Scientist: The target is a bacterial enolase C-terminal domain-like protein: HADTPDAMREYVAKHRELGYLGHSVKIGAVDSEGGPVLDAERIKASLADQKPGEFFIVDANGGLTPEMALRIFRLLPKGLDFVLEAPCKTWRETKSLRQRCDVPFSLDEL

The starting antibody Fv, with heavy (HC) and light (LC) chains each numbered sequentially, is: VH: EVQLVESGGGLVQPGKSLKLSCEASGFTFKNYMMHWVRQAPGRGLESVAYILDGSSYIKYADAVKGRFTVSRDNAKNLLFLQMNILKSEDTAMYYCARYDGELDYWGQGTMVTVSS VL: DIQMTQSPSSLPASLGDRVTINCQASQDIYKFLNWYQQKPGKAPKLLIYYASNLADGVPSRFSGSGSGRDSSFTISSLESEDIGSYYCQQSSITSTTFGPGTKLEIK

Structure prediction before any mutation:
């Protein structure tokens, strides 16, 4: 379950004020309207005020197919710096996606 | 090499219709959101419409809503703009552009002149 | 909708000058701002994205900075091929808004 873009921005801002440099945010929830557009807006809002030295993980909790993920990435403004975690339900799908984009992944077995 | 070529512009009278086309090549057209952006003579750039890869997500500028229809034919790599009930303020160069986080590739435009 | 303004609207300058163009948004757009160059008779070309990143193939004399509501674009030493109009653009997925443009002319 992912929050609204505005709520996610506020969450990140609050954690930044507490001194955290690492941030984890959720995407991949099923939406009734413009699914990849809304997830792209969620990522944009979460990273909107990114500071030097901050590290962002975008966690889909296995909620995307490779095609859904790629659609999101093509919608994102360039210059956003994040690492993708758990994009797809299966390892096969995740491996397929990894071969088809340049977004860095966070591996579960690290 | 990415290429976008607009066509279909011309001189039309107010209240008439015109259909613009944009032919894409050099990339997998069906995977990209596409935009129409216009520029009136001597004026700035104005976003007109965009359409997501599956045609399921379409947006229009308020000034053209209800009069213009954007569509695409992914099998033929074509983007269209059907312009109905044309007004003099629709006079502009019309560009198609590919969206990949930014409008990274633009066509050369096709001129539409709406005049009595 | 987010409204964008630019200043100046017209900018005469000499070769070799340092040129600065300013852009202001009606609300906070953070670093989600691009700059485009449009040479006479040509389609626009992306120069700067995410406020300060140079697009591929763009000369290093071009730069951008800013966040929030205020951004600027600079040419460190003006060259004759830099004649044209410059537009800022807030980079929205669902609605793209351009500034009104700045016309750069050689004196």
């Amino acid at each position: 379950h992912a929050d609204t873009p505005d709520a996610m921005r506020e969450y990140v801002a609050k954690h930044r004020e507490l001194g955290y440099l690492g941030h984890s945010v959720k995407i991949g929830a099923v939406d009734s309207e413009g699914g990849p557009v809304l997830d792209a807006e969620r990522i944009k809002a979460s990273l909107a005020d990114q500071k030097p030295g901050e590290f962002f993980i975008v966690d889909a909790n296995g909620g995307l197919t490779p095609e859904m993920a790629l659609r999101i990435f093509r919608l994102l403004p360039k210059g956003l710096d994040f690492v993708l975690e758990a994009p797809c339900k299966t390892w096969r799908e995740t491996k397929s996606l990894r071969q088809r984009c340049d977004v860095p992944f966070s591996l579960d077995e690290l | 090499e990415v290429q976008l070529v607009e066509s279909g512009g011309g001189l039309v009278q107010p209240g008439k219709s015109l259909k613009l086309s944009c032919e894409a090549s050099g990339f997998t057209f069906k995977n990209y959101m596409m935009h129409w952006v216009r520029q009136a003579p001597g004026r700035g750039l104005e976003s007109v419409a965009y359409i997501l890869d599956g045609s399921s997500y379409i947006k229009y500028a308020d000034a053209v809503k209800g009069r213009f229809t954007v569509s695409r034919d992914n099998a033929k790599n074509l983007l269209f703009l059907q312009m109905n009930i044309l007004k003099s303020e629709d006079t502009a160069m019309y560009y198609c552009a590919r969206y990949d986080g930014e409008l990274d590739y633009w066509g050369q435009g096709t001129m539409v002149t709406v005049s009595s | 909708d987010i409204q964008m303004t630019q200043s100046p609207s017209s900018l005469p300058a000499s070769l070799g000058d340092r040129v600065t163009i300013n852009c202001q948004a009606s609300q906070d757009i953070y670093k989600f701002l691009n700059w485009y160059q449009q040479k006479p008779g040509k389609a626009p070309k992306l120069l700067i994205y995410y406020a300060s990143n140079l697009a591929d193939g763009v000369p290093s004399r071009f730069s951008g900075s800013g966040s929030g509501r205020d951004s600027s674009f600079t040419i460190s030493s003006l060259e004759s091929e830099d004649i044209g109009s410059y537009y800022c653009q807030q980079s929205s997925i669902t609605s793209t808004t351009f500034g009104p443009g700045t016309k750069l002319e050689i004196k």

Colleague: All structures and changes in binding here are predictions, not measurements.

Scientist: What does HC Y99N with LC F32H do?

Colleague: It is predicted to bind far worse, so the starting design remains the reference. HC Y99 rests on target L75 and hydrogen-bonds to its backbone, while LC F32 lies against target K44, A48, P77 and L80. Both replacements are smaller and more polar, but the mutant has no reliable pose, and either could be responsible.

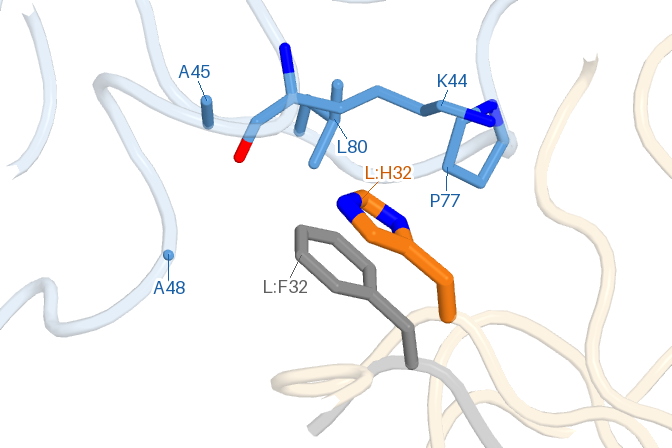
LC F32H beside target K44, A45, A48, P77 and L80, with the old side chain gray, the new one orange and target residues blue. The close-ups each come from a single predicted structure, whose polar contacts are dashed; the discussion ignores those that don't recur across predictions.

Scientist: And LC F32R alone?

Colleague: Predicted affinity falls sharply, and the binder cannot be placed with confidence. Phenylalanine probably suits this largely nonpolar patch, whereas arginine would bring a positive charge close to target K44.

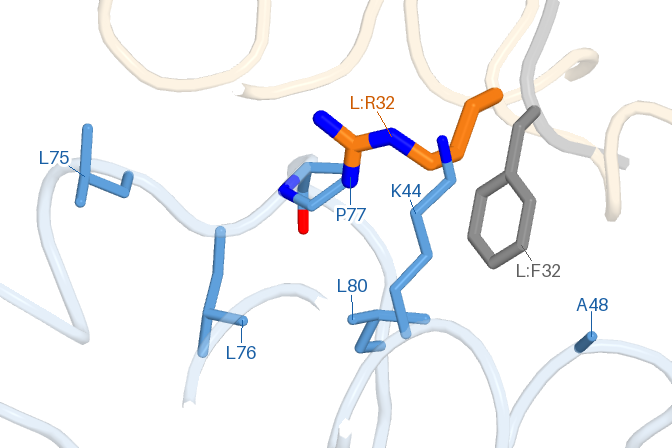
LC F32R, laid onto the reference pose, near target K44, A48, P77 and L80.

Scientist: What about HC D100E with LC Y50H?

Colleague: That mutant comes out far behind in the prediction, with its placement uncertain. In the reference, HC D100 forms a salt bridge with target K78, and LC Y50 covers target G79 and L80. A longer acid or a smaller ring might fit this loop poorly; the two effects cannot be separated.

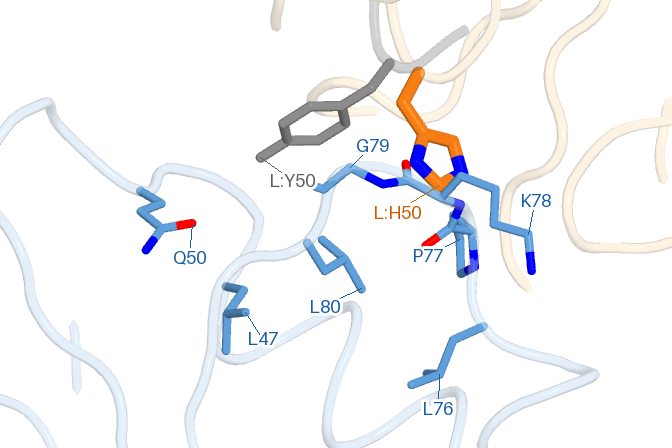
LC Y50H, overlaid on the reference pose, with target P77, K78, G79 and L80.

Scientist: How does LC Y49H with LC T94M fare?

Colleague: The calculation strongly disfavors it and finds no dependable pose. LC Y49, a framework residue, leans on target K78, and LC T94 grazes target V37 and E41. Histidine may support the lysine less well, or methionine may crowd the helix.

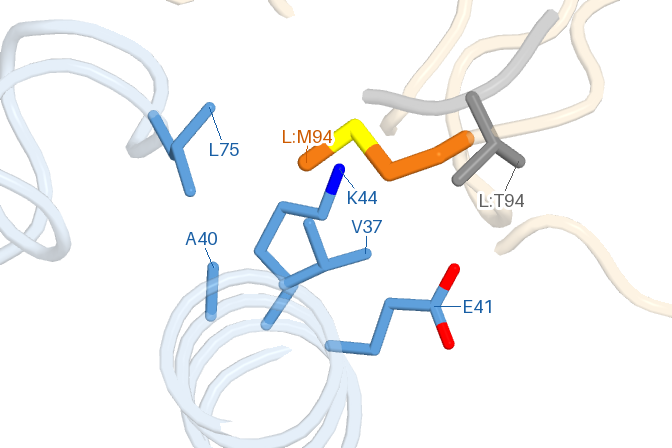
LC T94M with target V37, A40, E41, K44 and L75.

Scientist: What happens with HC Y57F?

Colleague: It is predicted to bind better and becomes the reference. The tyrosine touches target G34 and V37; phenylalanine keeps only V37, and HC N31 loses its backbone hydrogen bond to target R74. Shedding a hydroxyl beside a nonpolar valine may help, though the contacts alone don't explain the gain.

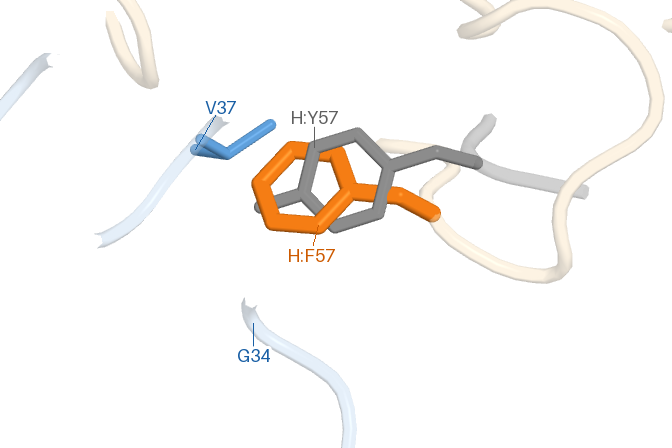
HC Y57F beside target G34 and V37.

Scientist: On that background, what of HC M33F with HC Y99P?

Colleague: The pair is computed to be highly unfavorable, so it is dropped. Both original residues contact target L75, and no convincing pose emerges without them. Phenylalanine is bulkier than methionine, while proline removes the tyrosine's hydroxyl and constrains CDR-H3; either might disrupt the fit.

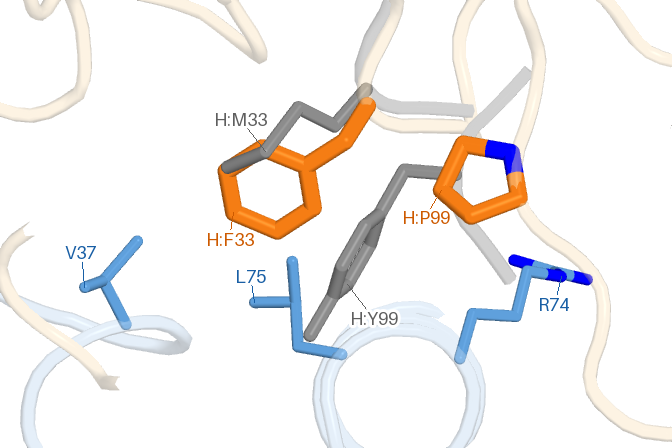
HC M33F and HC Y99P, placed on the reference pose, with target V37, R74 and L75.

Scientist: And LC S92R?

Colleague: It is predicted to bind much worse. Serine brushes target E41 and K44, while arginine just reaches target D6 and K44. The binder shifts, separating LC F32 from target A48, LC Y50 from target G79, and LC I93 from target A40. A long, positive side chain beside K44 seems to unsettle the surrounding packing.

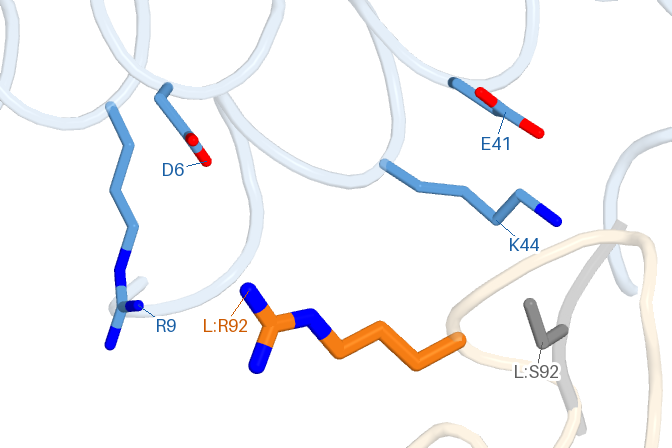
LC S92R with target D6, R9, E41 and K44.

Scientist: What does HC N31I with LC I29V give?

Colleague: Predicted affinity rises, and both mutations join HC Y57F in the reference. Like asparagine, HC I31 lies against target R74, but the backbone hydrogen bond returns. HC L52 gains contact with target V37, while HC D53 loses some packing on target R71. Isoleucine may suit the arginine's nonpolar stem. LC position 29 has no consistent target contact either way, but could act indirectly, so neither mutation gets sole credit.

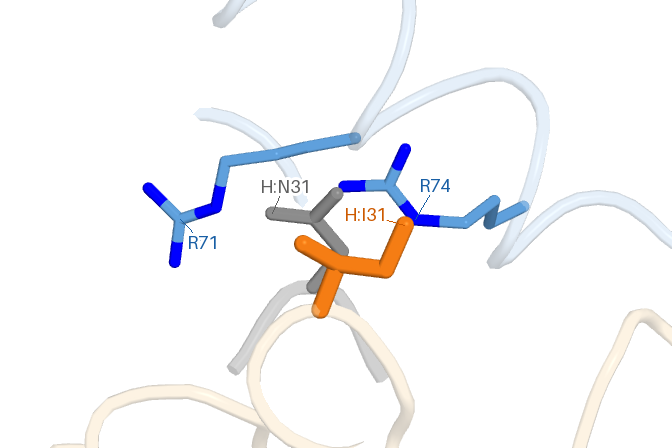
HC N31I next to target R71 and R74.

Scientist: What about HC K30S?

Colleague: Predicted binding is essentially unchanged, and the reference stands. Neither residue steadily engages the target, which probably explains it. LC Y50 loses contact with target K78 at no evident cost.

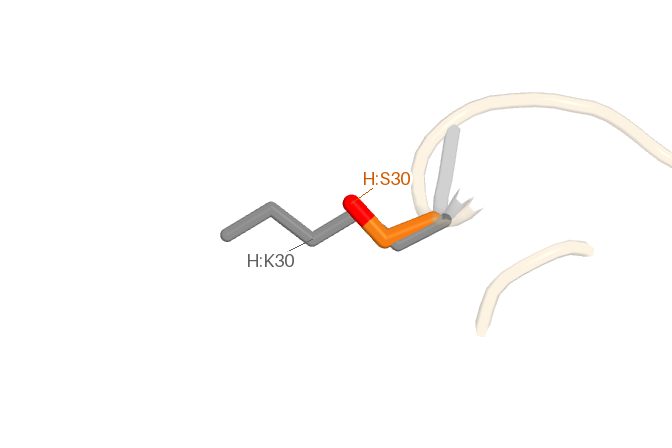
HC K30S, with no target residue close enough to draw.

Scientist: And LC S92P?

Colleague: It comes out level in the prediction and is not kept. Proline skims target K44 but no longer E41. HC E102 gains a hydrogen bond to the backbone of target K78, while LC Y50 slips off that lysine. A compact, uncharged residue apparently fits where arginine does not.

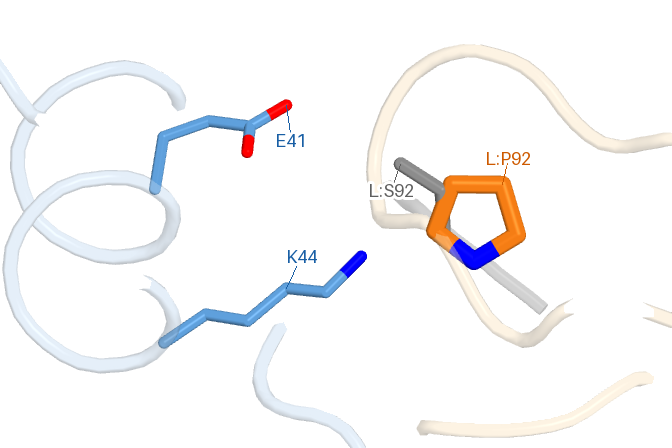
LC S92P beside target E41 and K44.

Scientist: How about HC Y99Q with LC S91D?

Colleague: The calculation rates it about even, so the reference holds. HC Q99 keeps the hydrogen bond to target L75 but loses the packing. LC S91 scarcely meets target K44, whereas LC D91 makes a backbone hydrogen bond to it. HC K30 gains a salt bridge with target E67, and HC I31 trades its hydrogen bond to target R74 for packing on target L70 and R71. HC L52 leaves target V37, and LC Y50 leaves target K78. Gains and losses may cancel. Glutamine perhaps has reach that asparagine and proline lack, though each has a different partner mutation.

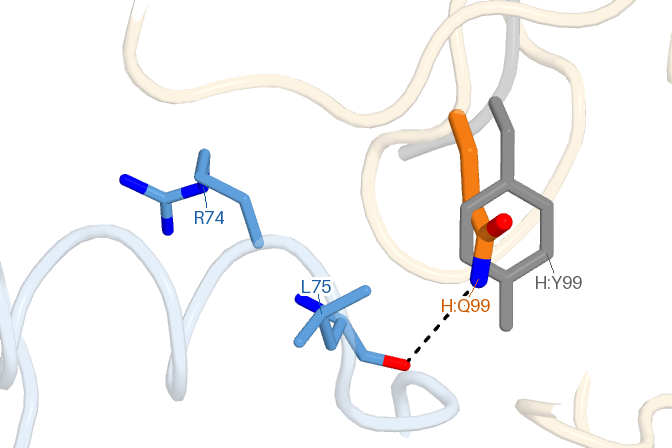
HC Y99Q with target R74 and L75.

Scientist: What does HC G101W do?

Colleague: Predicted affinity drops steeply, and no trustworthy pose remains. The glycine forms a backbone-to-backbone hydrogen bond with target R74, an approach that probably leaves no room for tryptophan.

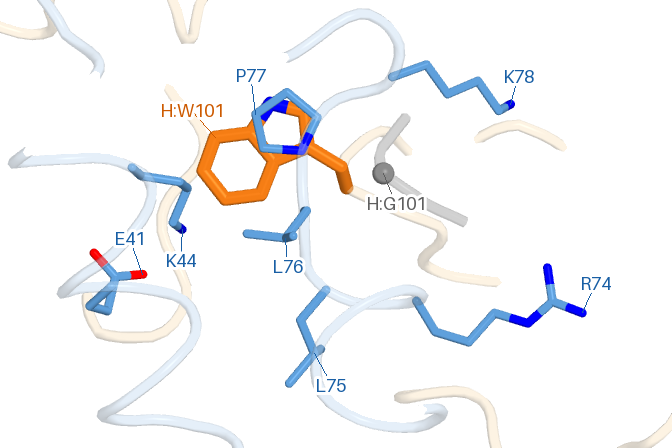
HC G101W among target E41, K44, R74, L75, L76, P77 and K78.

Scientist: And HC D100Q with LC S91H?

Colleague: This mutant is heavily disfavored by the calculation, with an unresolved pose. Glutamine lacks the charge for the salt bridge to target K78, and histidine adds bulk where serine lightly touches target K44. Since the mutant with HC D100E also falls behind, length may matter too, but neither mutation is isolated.

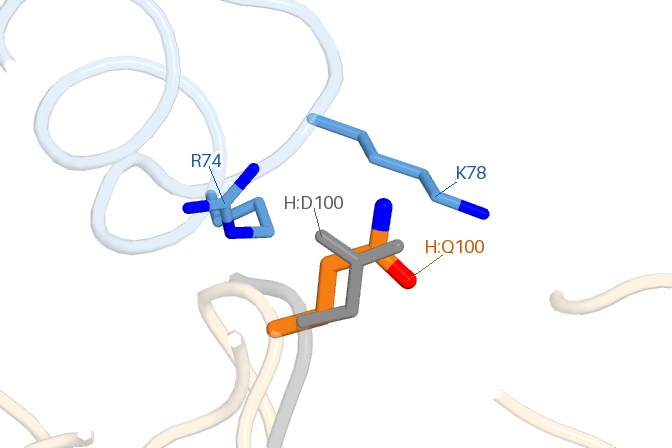
HC D100Q near target R74 and K78.

Scientist: What about HC D53E?

Colleague: It is computed to be roughly neutral and is not adopted. Glutamate preserves the salt bridge with target R71, whose flexible side chain presumably accommodates either acid. HC S56 picks up target E33, and HC E102 hydrogen-bonds to the backbone of target K78 as LC Y50 loses that residue.

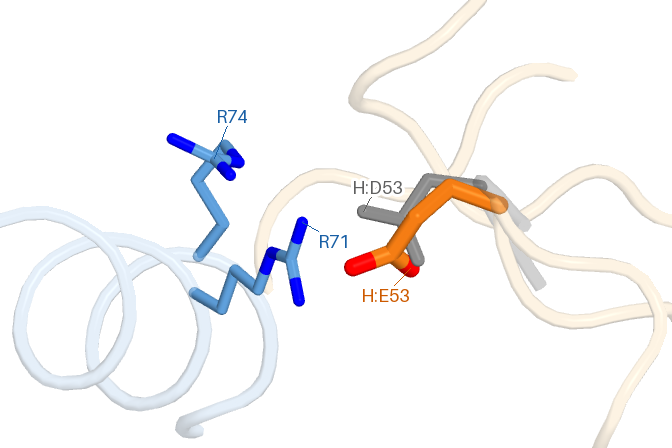
HC D53E with target R71 and R74.

Scientist: And HC D53T with LC N53G?

Colleague: It finishes far behind in the prediction, without a credible pose. Threonine cannot make the salt bridge to target R71, which is a plausible cause. However, LC N53 sits at the edge of target G79, and glycine there could loosen CDR-L2.

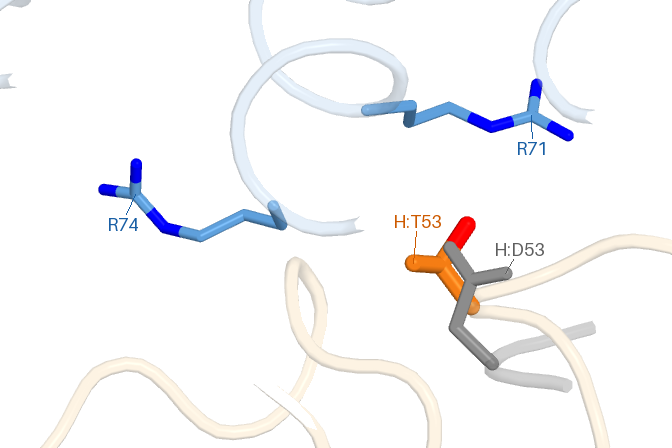
HC D53T beside target R71 and R74.

Scientist: Which design is best overall?

Colleague: The one carrying HC N31I, HC Y57F and LC I29V. It is predicted to bind better than the start, with moderate confidence in its interface: VH: EVQLVESGGGLVQPGKSLKLSCEASGFTFKIYMMHWVRQAPGRGLESVAYILDGSSFIKYADAVKGRFTVSRDNAKNLLFLQMNILKSEDTAMYYCARYDGELDYWGQGTMVTVSS VL: DIQMTQSPSSLPASLGDRVTINCQASQDVYKFLNWYQQKPGKAPKLLIYYASNLADGVPSRFSGSGSGRDSSFTISSLESEDIGSYYCQQSSITSTTFGPGTKLEIK

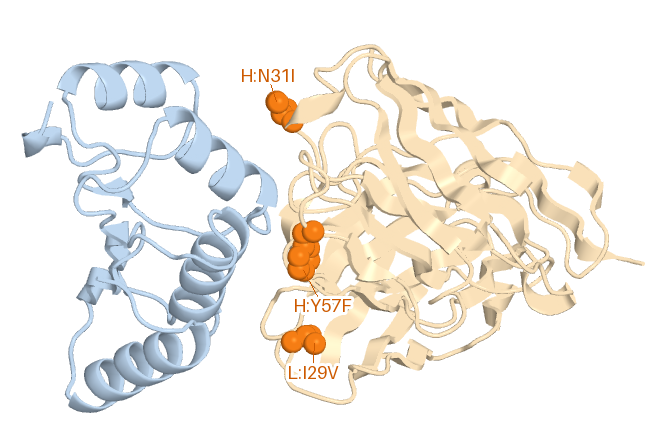
The final complex, with the target pale blue, the binder pale orange and side chains differing from the start as orange spheres.

Scientist: So what does this target want from a binder?

Colleague: The predictions favor acids facing its positive residues: aspartate or glutamate at HC 53 for target R71, and probably aspartate at HC 100 for target K78. They favor glycine at HC 101, close against target R74, and a side chain at HC 99 that can hydrogen-bond to the backbone of target L75.

Nonpolar packing supplies much of the rest: LC F32 by target A48, P77 and L80, LC I93 by target L75, and phenylalanine at HC 57 by target V37. The best design also has HC I31 on target R74 and keeps LC Y49 and Y50 along the target's K78 loop, though their individual contributions are uncertain. HC K30S and LC S92P appear tolerated. The clearest things to avoid are a bulky side chain at HC 101 and arginine at LC 32 or LC 92, near target K44.